Substitutions in a minibinder against a clostridial aspartate kinase

The target was an aspartate kinase from Clostridia, possibly a single domain of it: MKIIESISVSEDITLFSLSDFPADISFVAGIFDKIAETGIDVDMISQFLPNGSHSGLSFTVSDDDFGGVLETATQLRAVNRKIKISVSSGNCKISISGADMKGRPGVAARVFKAAADAGSDIRMINTSETDISLLVVKADVDATVAAIKKEFE

The starting design was a minibinder of 93 residues: SRLINRDVEMEGADIAVELNMSDNIPEKYRRLVEAANAEVQAAIARRREHNRRYGGAERARRRREELEGEVIAKILAAIGVIKEVIKELRKLE

The predicted pose of the binder on its target:
């Protein structure tokens, strides 16, 4: 019985990260409104829950949209100069899927440990009941995939 | 594989840009990206030097704003160059 049914890799992914902005749902909605105005497709999303003055939001787009998110970033900083912004291209998403992951505790932990033992710099993580996605730099892809495959042989 | 990485960080008054290429990029295209990066780094250096000398002085505000605009313009131009280089590299593969 196969816990992991497929592993796929998407290349040419830009990570857009923002921090040090107001802990305010309407501000976060405004960020996504600006992104939507440009027609940019957002994929992975990660947000720290607001607590005091610290908030963080990360999401991924195609490398083709690097310039568009950078322009969005400069517009956001024109409104609030305290926002810290990082835009990093050339990442890869490793997607791990399997229906038998549902209801099995510890599968994600095994995936993360395998990636960490391979020395991978995991930049972002998204999980669901049947899917685990890791964002890594391109240089780490082959070793990360090999380590995950070995763990679930 | 042929990889061109672009990293931009903005925090406070500081702007940092890193453009990296793998070793297997043909020399012609490597030179184009390096020239674009040189323009970005020169603009960053001019802005940093101005800010070092004048800080937030009101009489220097217009020049401070102009230099920031120059940095952003050079970054956008470099992104355009890299986009075209990537298109050309894909044709070779």
């Amino acid at each position: 019985m196969k816990i992991i049914e497929s592993i796929s890799v998407s290349e040419d992914i830009t990570l857009f990260s923002l921090s040090d902005f107001p802990a305010d749902i309407s501000f976060v909605a405004g960020i996504f409104d600006k992104i939507a105005e440009t027609g940019i497709d957002v994929d992975m999303i990660s947000q720290f829950l607001p607590n005091g003055s610290h908030s963080g939001l990360s999401f991924t787009v195609s490398d083709d949209d690097f310039g568009g998110v950078l322009e969005t970033a400069t517009q956001l900083r024109a409104v609030n100069r305290k926002i810290k912004i990082s835009v990093s291209s050339g990442n890869c998403k490793i997607s791990i899927s399997g229906a038998d992951m549902k209801g099995r505790p510890g599968v994600a932990a095994r995936v993360f440990k395998a990636a960490a033992d391979a020395g991978s710099d995991i930049r972002m993580i998204n999980t669901s009941e049947t899917d685990i996605s890791l964002l890594v730099v391109k240089a780490d892809v082959d070793a990360t995939v090999a380590a995950i495959k070995k763990e679930f042989e | 594989s042929r990889l061109i990485n672009r990293d931009v960080e903005m925090e406070g008054a500081d702007i940092a840009v890193e453009l990296n290429m793998s070793d297997n990029i043909p020399e012609k295209y490597r030179r184009l990206v390096e020239a674009a990066n040189a323009e970005v780094q020169a603009a960053i250096a001019r802005r940093r030097e101005h800010n070092r000398r004048y800080g937030g002085a009101e009489r220097a505000r217009r020049r401070r704003e102009e230099l920031e605009g120059e940095v952003i313009a050079k970054i956008l131009a470099a992104i355009g160059v890299i986009k075209e280089v990537i298109k050309e590299l894909r044709k070779l593969e």

The site on the target comprised a strand running from K84 to N91, a helix bearing F66, L70, T74 and R77, and a patch around K138. The binder's first strand paired with the target strand through backbone hydrogen bonds, while its second helix lay against the target helix. All structures and changes in binding described here were computed, and none was checked by experiment. Each design was made from the best design so far and compared with it, and every substitution was in the binder.

The first design carried I72T, in the second helix, where the isoleucine had rested against target T74. Predicted binding after I72T was much weaker, and the binder could not be placed on the target with confidence. Threonine is branched like isoleucine but smaller and more polar, so the loss of nonpolar surface between the helices was a plausible cause.

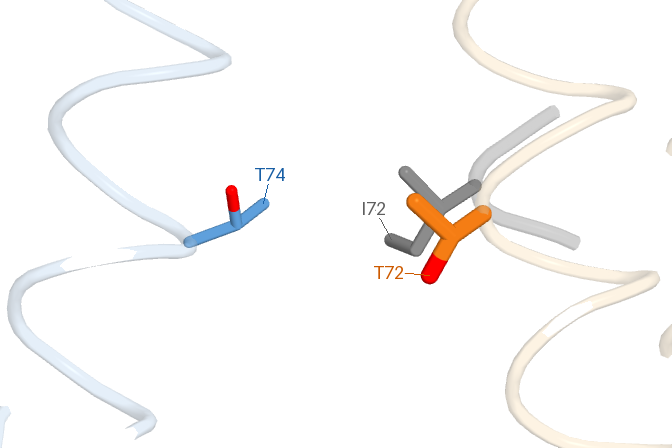
I72T is overlaid on the earlier pose beside target T74, with the old side chain in gray, the new one in orange and the target's residues in blue. The close-ups each come from a single predicted structure, whose polar contacts are dashed; the description keeps to bonds found in a majority of the models.

D7L/M10D altered the first strand. Binder D7 had touched and hydrogen-bonded to target S88, while M10 had lain against target L70 and R77 and paired its backbone with I85. Introducing D7L/M10D lowered the predicted affinity. The binder adopted a different pose, in which neither new residue held a stable contact. A charge beside the nonpolar target L70 may have been costly, although the two substitutions were not tested separately.

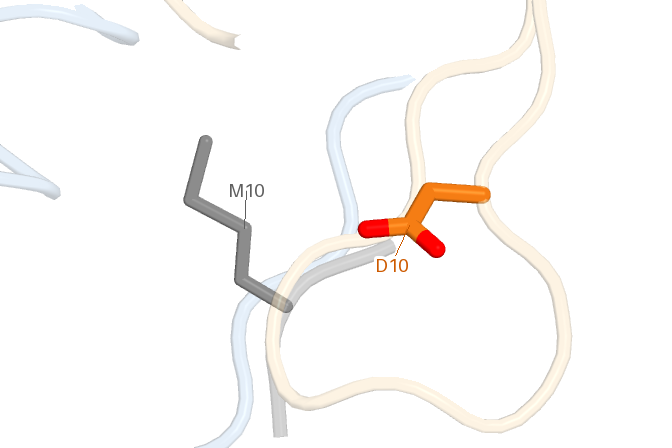
M10D is shown with the old binder laid onto the new pose, with no target residue near enough to draw.

V8K put a lysine in the middle of the same strand, where the valine had contacted target F66 and L70 and paired its backbone with V87. The calculations indicated that V8K strongly disfavored complex formation. No reliable pose emerged, probably because a charged side chain is hard to bury against phenylalanine and leucine.

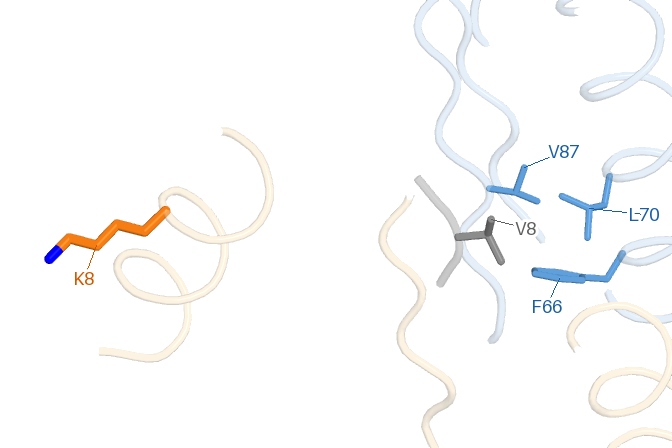
V8K is overlaid on the earlier pose with target F66, L70 and V87.

I4L exchanged a first-strand isoleucine, which had only grazed target S89, for its isomer. This variant was predicted to bind the target worse. The leucine made no consistent contact, and so small a change at the interface did not explain the result.

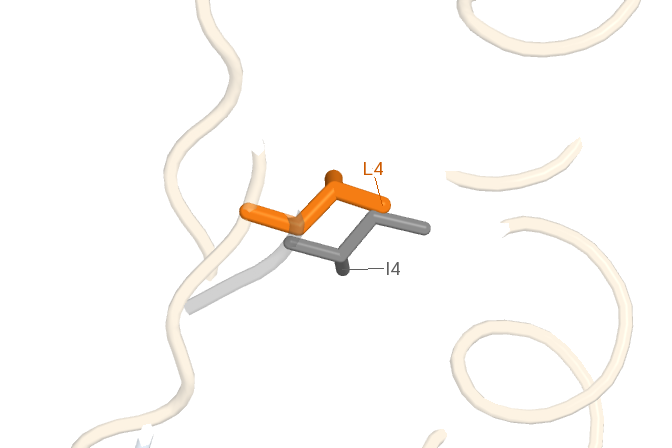
I4L is shown with no target residue near enough to draw.

M10I/G12W changed the methionine that lay against target L70 and R77, along with the nearby loop glycine whose backbone hydrogen-bonded to that arginine. For this pair, the computed verdict was strongly unfavorable, and the binder's placement was uncertain. Isoleucine may have lacked methionine's reach, or the loop may have needed a backbone shape that only glycine readily adopts.

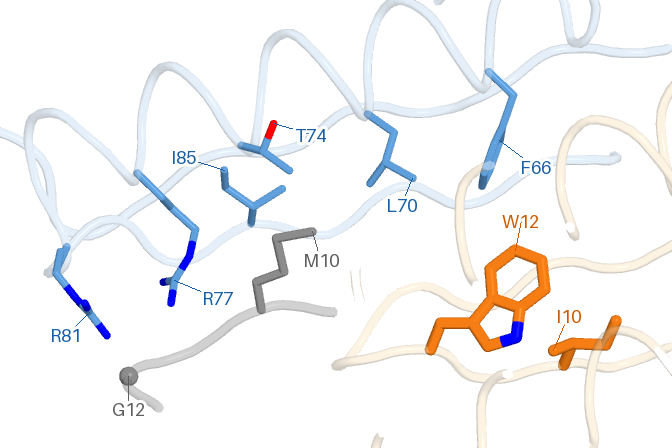
M10I/G12W is overlaid on the earlier pose among target residues including L70, T74, R77 and I85.

E68W replaced a glutamate of the second helix that had made only light contact with target R81. Binding after E68W was predicted to be much weaker, with no dependable pose. Losing so marginal a contact hardly accounted for this, although the large indole ring may have been difficult to accommodate. The starting sequence remained the best design so far.

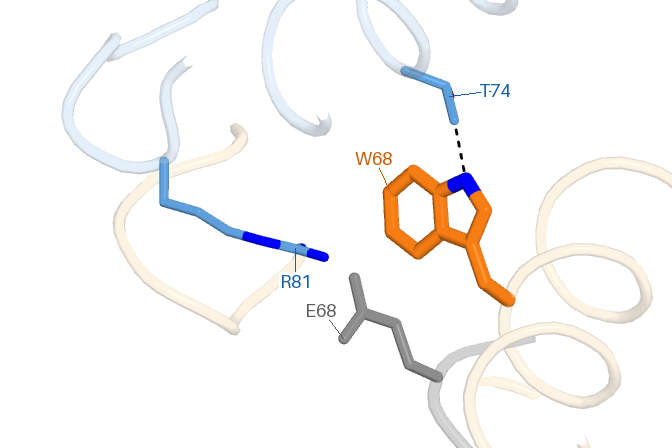
E68W is shown with target T74 and R81.

R2Y/I79H combined substitutions in the N-terminal loop and the second helix. Binder R2 had held no stable contact, and I79 had sat against target F66 and G67. Introducing R2Y/I79H greatly raised the predicted affinity, and both substitutions were carried forward. Binder H79 contacted target D63 and F66 and hydrogen-bonded to the backbone of D63, whereas Y2 merely brushed target K138.

Elsewhere, binder N5 gained a hydrogen bond to target S88, D7 traded its packing there for a salt bridge with target R123, and M10 reached target A73. Binder R6 lost its salt bridge with target D63 and its packing against S89. Histidine probably suited this border between polar and nonpolar surface because its ring can both pack and hydrogen-bond, but the gain could not be assigned to either substitution alone.

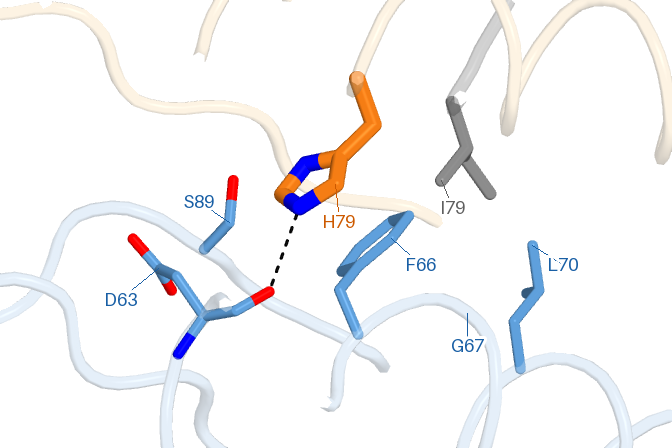
I79H is shown with target D63, F66, G67, L70 and S89.

The next design was E11I/D14F. Binder E11 had lain along target K84 and formed a salt bridge with it, and D14, in the second strand, had just reached target R77. In the calculations, E11I/D14F strongly disfavored complex formation. The binder sat differently, with F14 against target R77 and I11 lacking a regular partner. The lost salt bridge was unlikely to be the whole reason, and two new nonpolar side chains may have encouraged another arrangement.

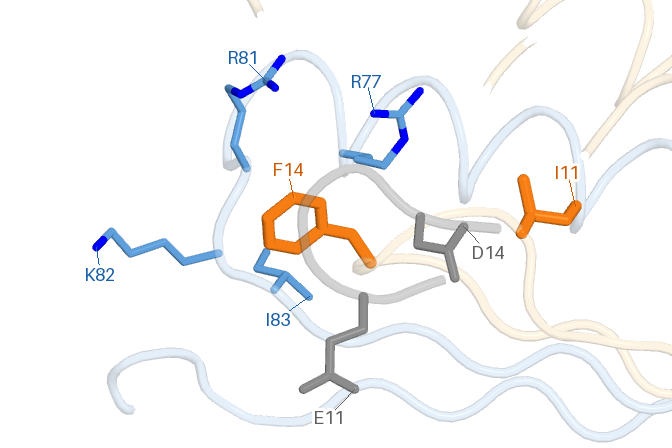
E11I/D14F is shown with the old binder laid onto the new pose, near target R77, R81, K82 and I83.

V8L/H79V enlarged the valine whose backbone paired with target V87 and replaced the histidine that contacted target D63 and F66. The variant was expected to bind far worse. The pose shifted, leaving binder L8 in faint contact with target S86 and V79 against target F66. The bonds from binder N5 and D7 to target S88 and R123, respectively, were lost, and binder R47 approached the like charge of target R77. Valine could not supply histidine's side-chain hydrogen bond, and leucine may have disturbed the strand pairing, so either could have contributed.

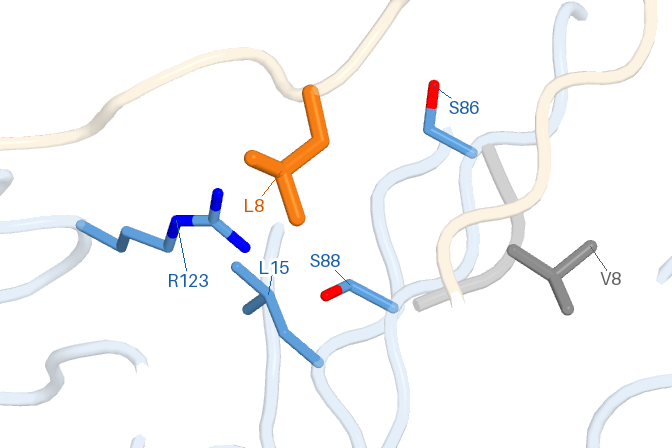
V8L is shown with the old binder laid onto the new pose, near target L15, S86, S88 and R123.

L3A shortened a leucine in the N-terminal loop that had loosely touched target G90, K138 and A139. The computed verdict on L3A was favorable, making R2Y/L3A/I79H the best design so far. The alanine settled against target K138 and A139. The backbone of binder Y2 gained a hydrogen bond to target K138 and N5 reached target V137, although R6 left target F66. The smaller side chain seemingly let the loop approach more closely.

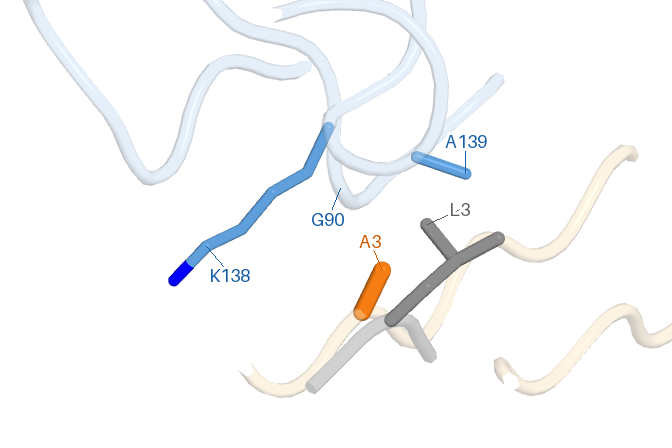
L3A is shown with target G90, K138 and A139.

R6L replaced a first-strand arginine that by then engaged the target through a backbone hydrogen bond with S89. Modelled binding after R6L was about the same, and the substitution was not kept. Leucine preserved the pairing and added another bond from its backbone to target S89, while binder N5 lost its bond to target S88 and L76 its contact with target F66. A contact made through the backbone presumably left some freedom in the side chain.

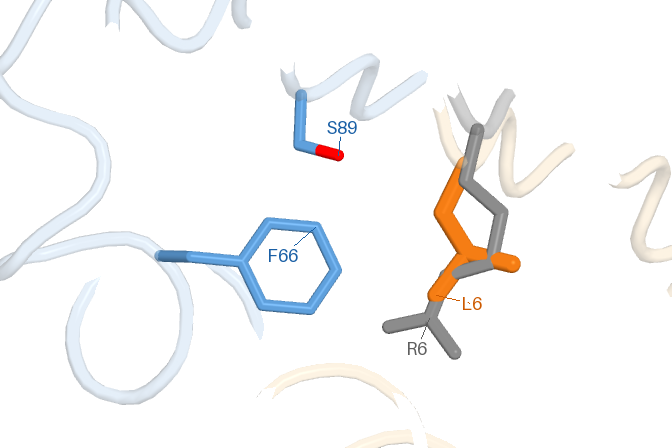
R6L is shown with target F66 and S89.

E68D shortened the helix glutamate, which in the best design so far formed a salt bridge with target R81. Introducing E68D left the predicted affinity about unchanged, so glutamate stayed. Aspartate made the same salt bridge, suggesting that the flexible arginine could meet an acid of either length.

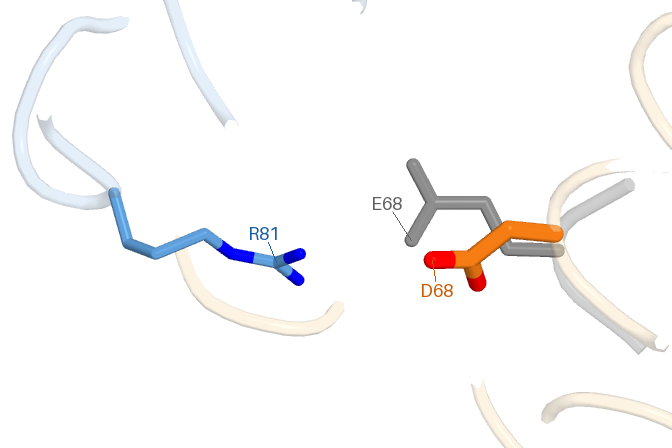
E68D is shown with target R81.

E11R/E68F replaced two binder glutamates, which had formed salt bridges with target K84 and R81, respectively. The calculations indicated that the pair was roughly neutral toward complex formation, and it was not carried forward. Binder R11 formed a salt bridge with target D20 and lay against K82 and K84, while F68 rested on target T74 and R77. Binder M10 gained packing against target I85 and G12 a backbone bond with target R81, but E9 lost its hold on target S86 and binder R47 neared the like-charged target R77.

New contacts apparently balanced the lost ones. An aromatic ring was thus tolerable at binder position 68, at least alongside E11R, so the earlier tryptophan result may have reflected its greater size or the different surrounding sequence.

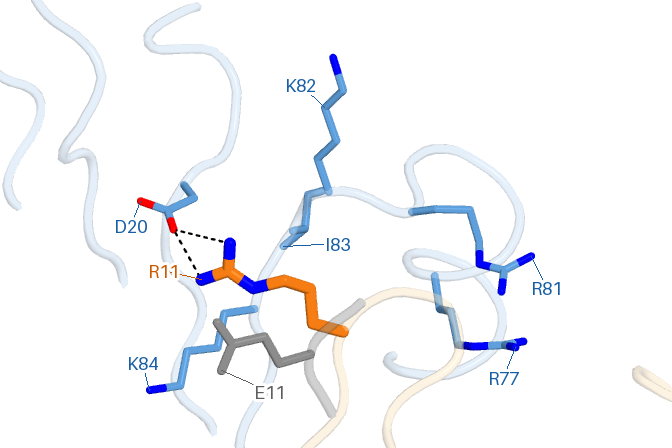
E11R is shown with target residues including D20, K82 and K84.

K83M removed the charge from a second-helix lysine that had formed a salt bridge with target D64. This variant was predicted to bind about as well as the best design so far, which stayed in place. Methionine lay against target D63 and D64, and that packing may have offset a salt bridge that was worth little if exposed to water.

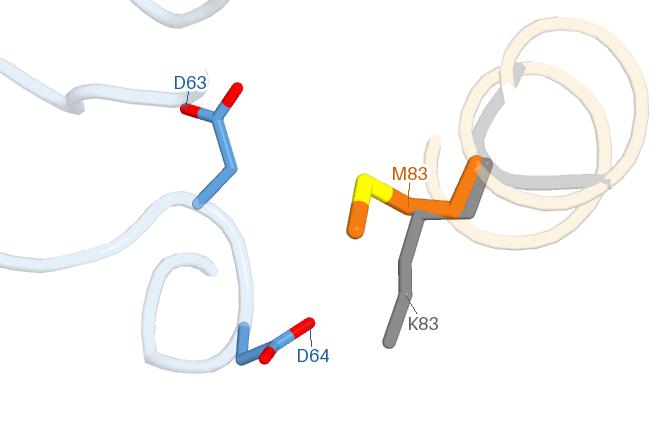
K83M is shown with target D63 and D64.

V8A/I75T reduced two nonpolar side chains. Binder V8 had paired with target V87, and I75, in the second helix, had pressed against target F66 and L70. For V8A/I75T, the predicted verdict was strongly unfavorable. The pose changed, and binder A8 had no lasting contact, although T75 still touched target F66 and L70. Strand and helix together probably offered too little nonpolar bulk to hold the original arrangement.

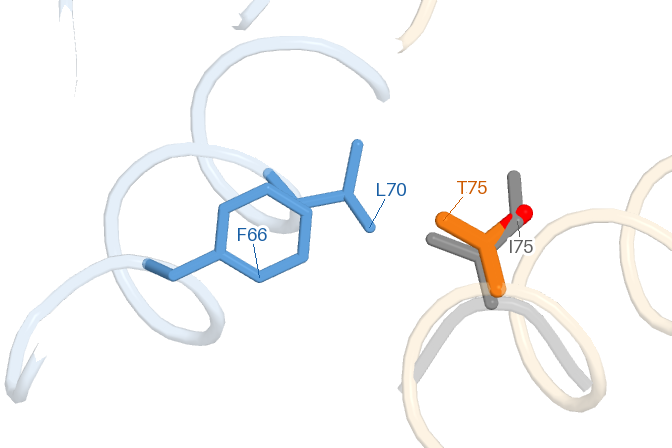
I75T is shown with target F66 and L70.

E11W/G12Y placed aromatic residues where the first strand met the following loop. Binder E11 had formed its salt bridge with target K84, and the G12 backbone had bonded to target R77. Computed binding after E11W/G12Y was much weaker, and no trustworthy pose was found. Like M10I/G12W, this design put a large ring in place of the glycine, which suggested a need for a small or flexible residue, though neither design isolated that change.

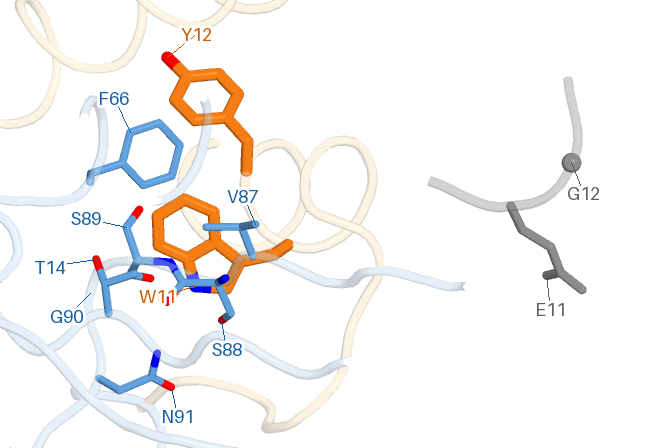
E11W/G12Y is overlaid on the earlier pose with target residues including T14, F66, V87 and S89.

M10F changed only the methionine that contacted target L70 and R77 and paired with I85. Introducing M10F kept the predicted affinity about level, and methionine was retained. Phenylalanine preserved those contacts and also leaned on target I85. The spot appeared to accept either of these long nonpolar side chains, with no clear reward for the extra contact.

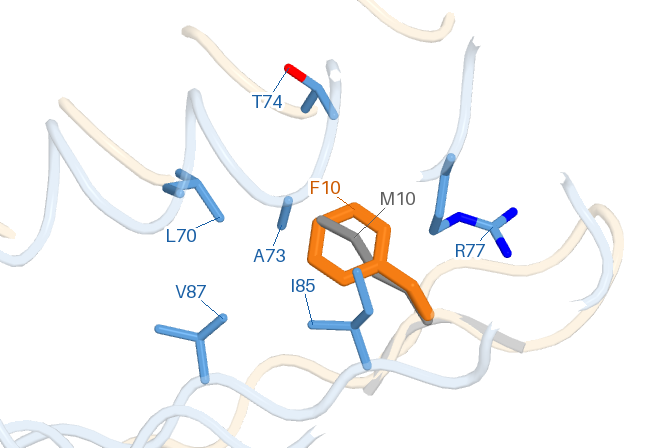
M10F is shown with target L70, A73, T74, R77, I85 and V87.

A3S/N5H altered the N-terminal end. Binder A3 had sat against target K138 and A139, and N5 had touched target V137 and hydrogen-bonded to S88 and the backbone of S89. According to the calculations, A3S/N5H was about neutral toward complex formation, and it was not adopted. Serine kept alanine's packing and bonded to the backbone of target A139, while histidine touched target G90 and V137 without asparagine's hydrogen bonds. Binder E93 gained a salt bridge with target K138 as Y2 lost its bond there, so gains and losses likely cancelled.

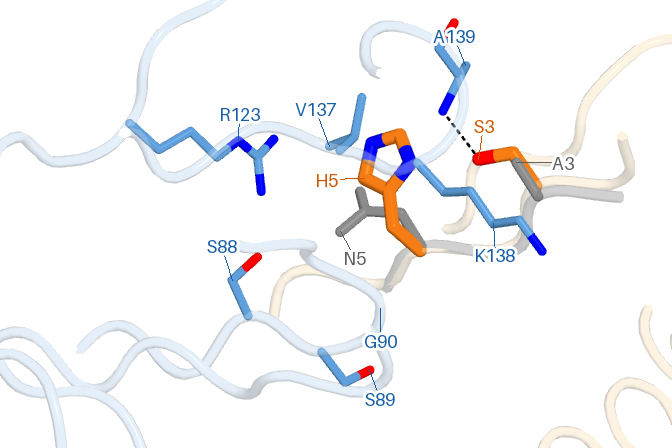
A3S/N5H is shown with target residues including S88, G90, V137, K138 and A139.

The best design overall was R2Y/L3A/I79H, which had a confidently modelled interface and was predicted to bind far better than the start: SYAINRDVEMEGADIAVELNMSDNIPEKYRRLVEAANAEVQAAIARRREHNRRYGGAERARRRREELEGEVIAKILAAHGVIKEVIKELRKLE

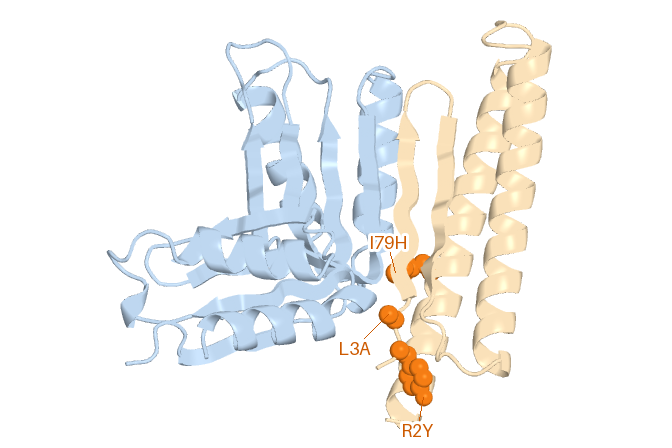
The final complex is shown with the target in pale blue, the binder in pale orange and the side chains of R2Y/L3A/I79H as orange spheres.

Taken together, the predictions favored a binder that paired its backbone at positions 6, 8 and 10 with target S89, V87 and I85 and covered the neighboring target helix with nonpolar side chains. That meant valine at binder position 8, methionine or phenylalanine at 10, I72 against target T74, and I75 and L76 over target F66 and L70. They also favored a small residue, alanine or serine, at binder position 3 beside target K138 and A139. Histidine at binder position 79, able to pack and to hydrogen-bond with target D63, was favored as introduced together with tyrosine at 2.

The binder's charged positions 6, 11, 68 and 83 were more permissive, accepting some replacements that preserved or exchanged contacts, though without predicted gain. The predictions argued against lysine at binder position 8, threonine at 72, leucine at 4 and tryptophan at 68. On the less direct evidence of paired substitutions, they also argued against resizing V8, putting aspartate or isoleucine at 10, making 75 polar, making both 11 and 14 nonpolar, or replacing G12 with a large ring.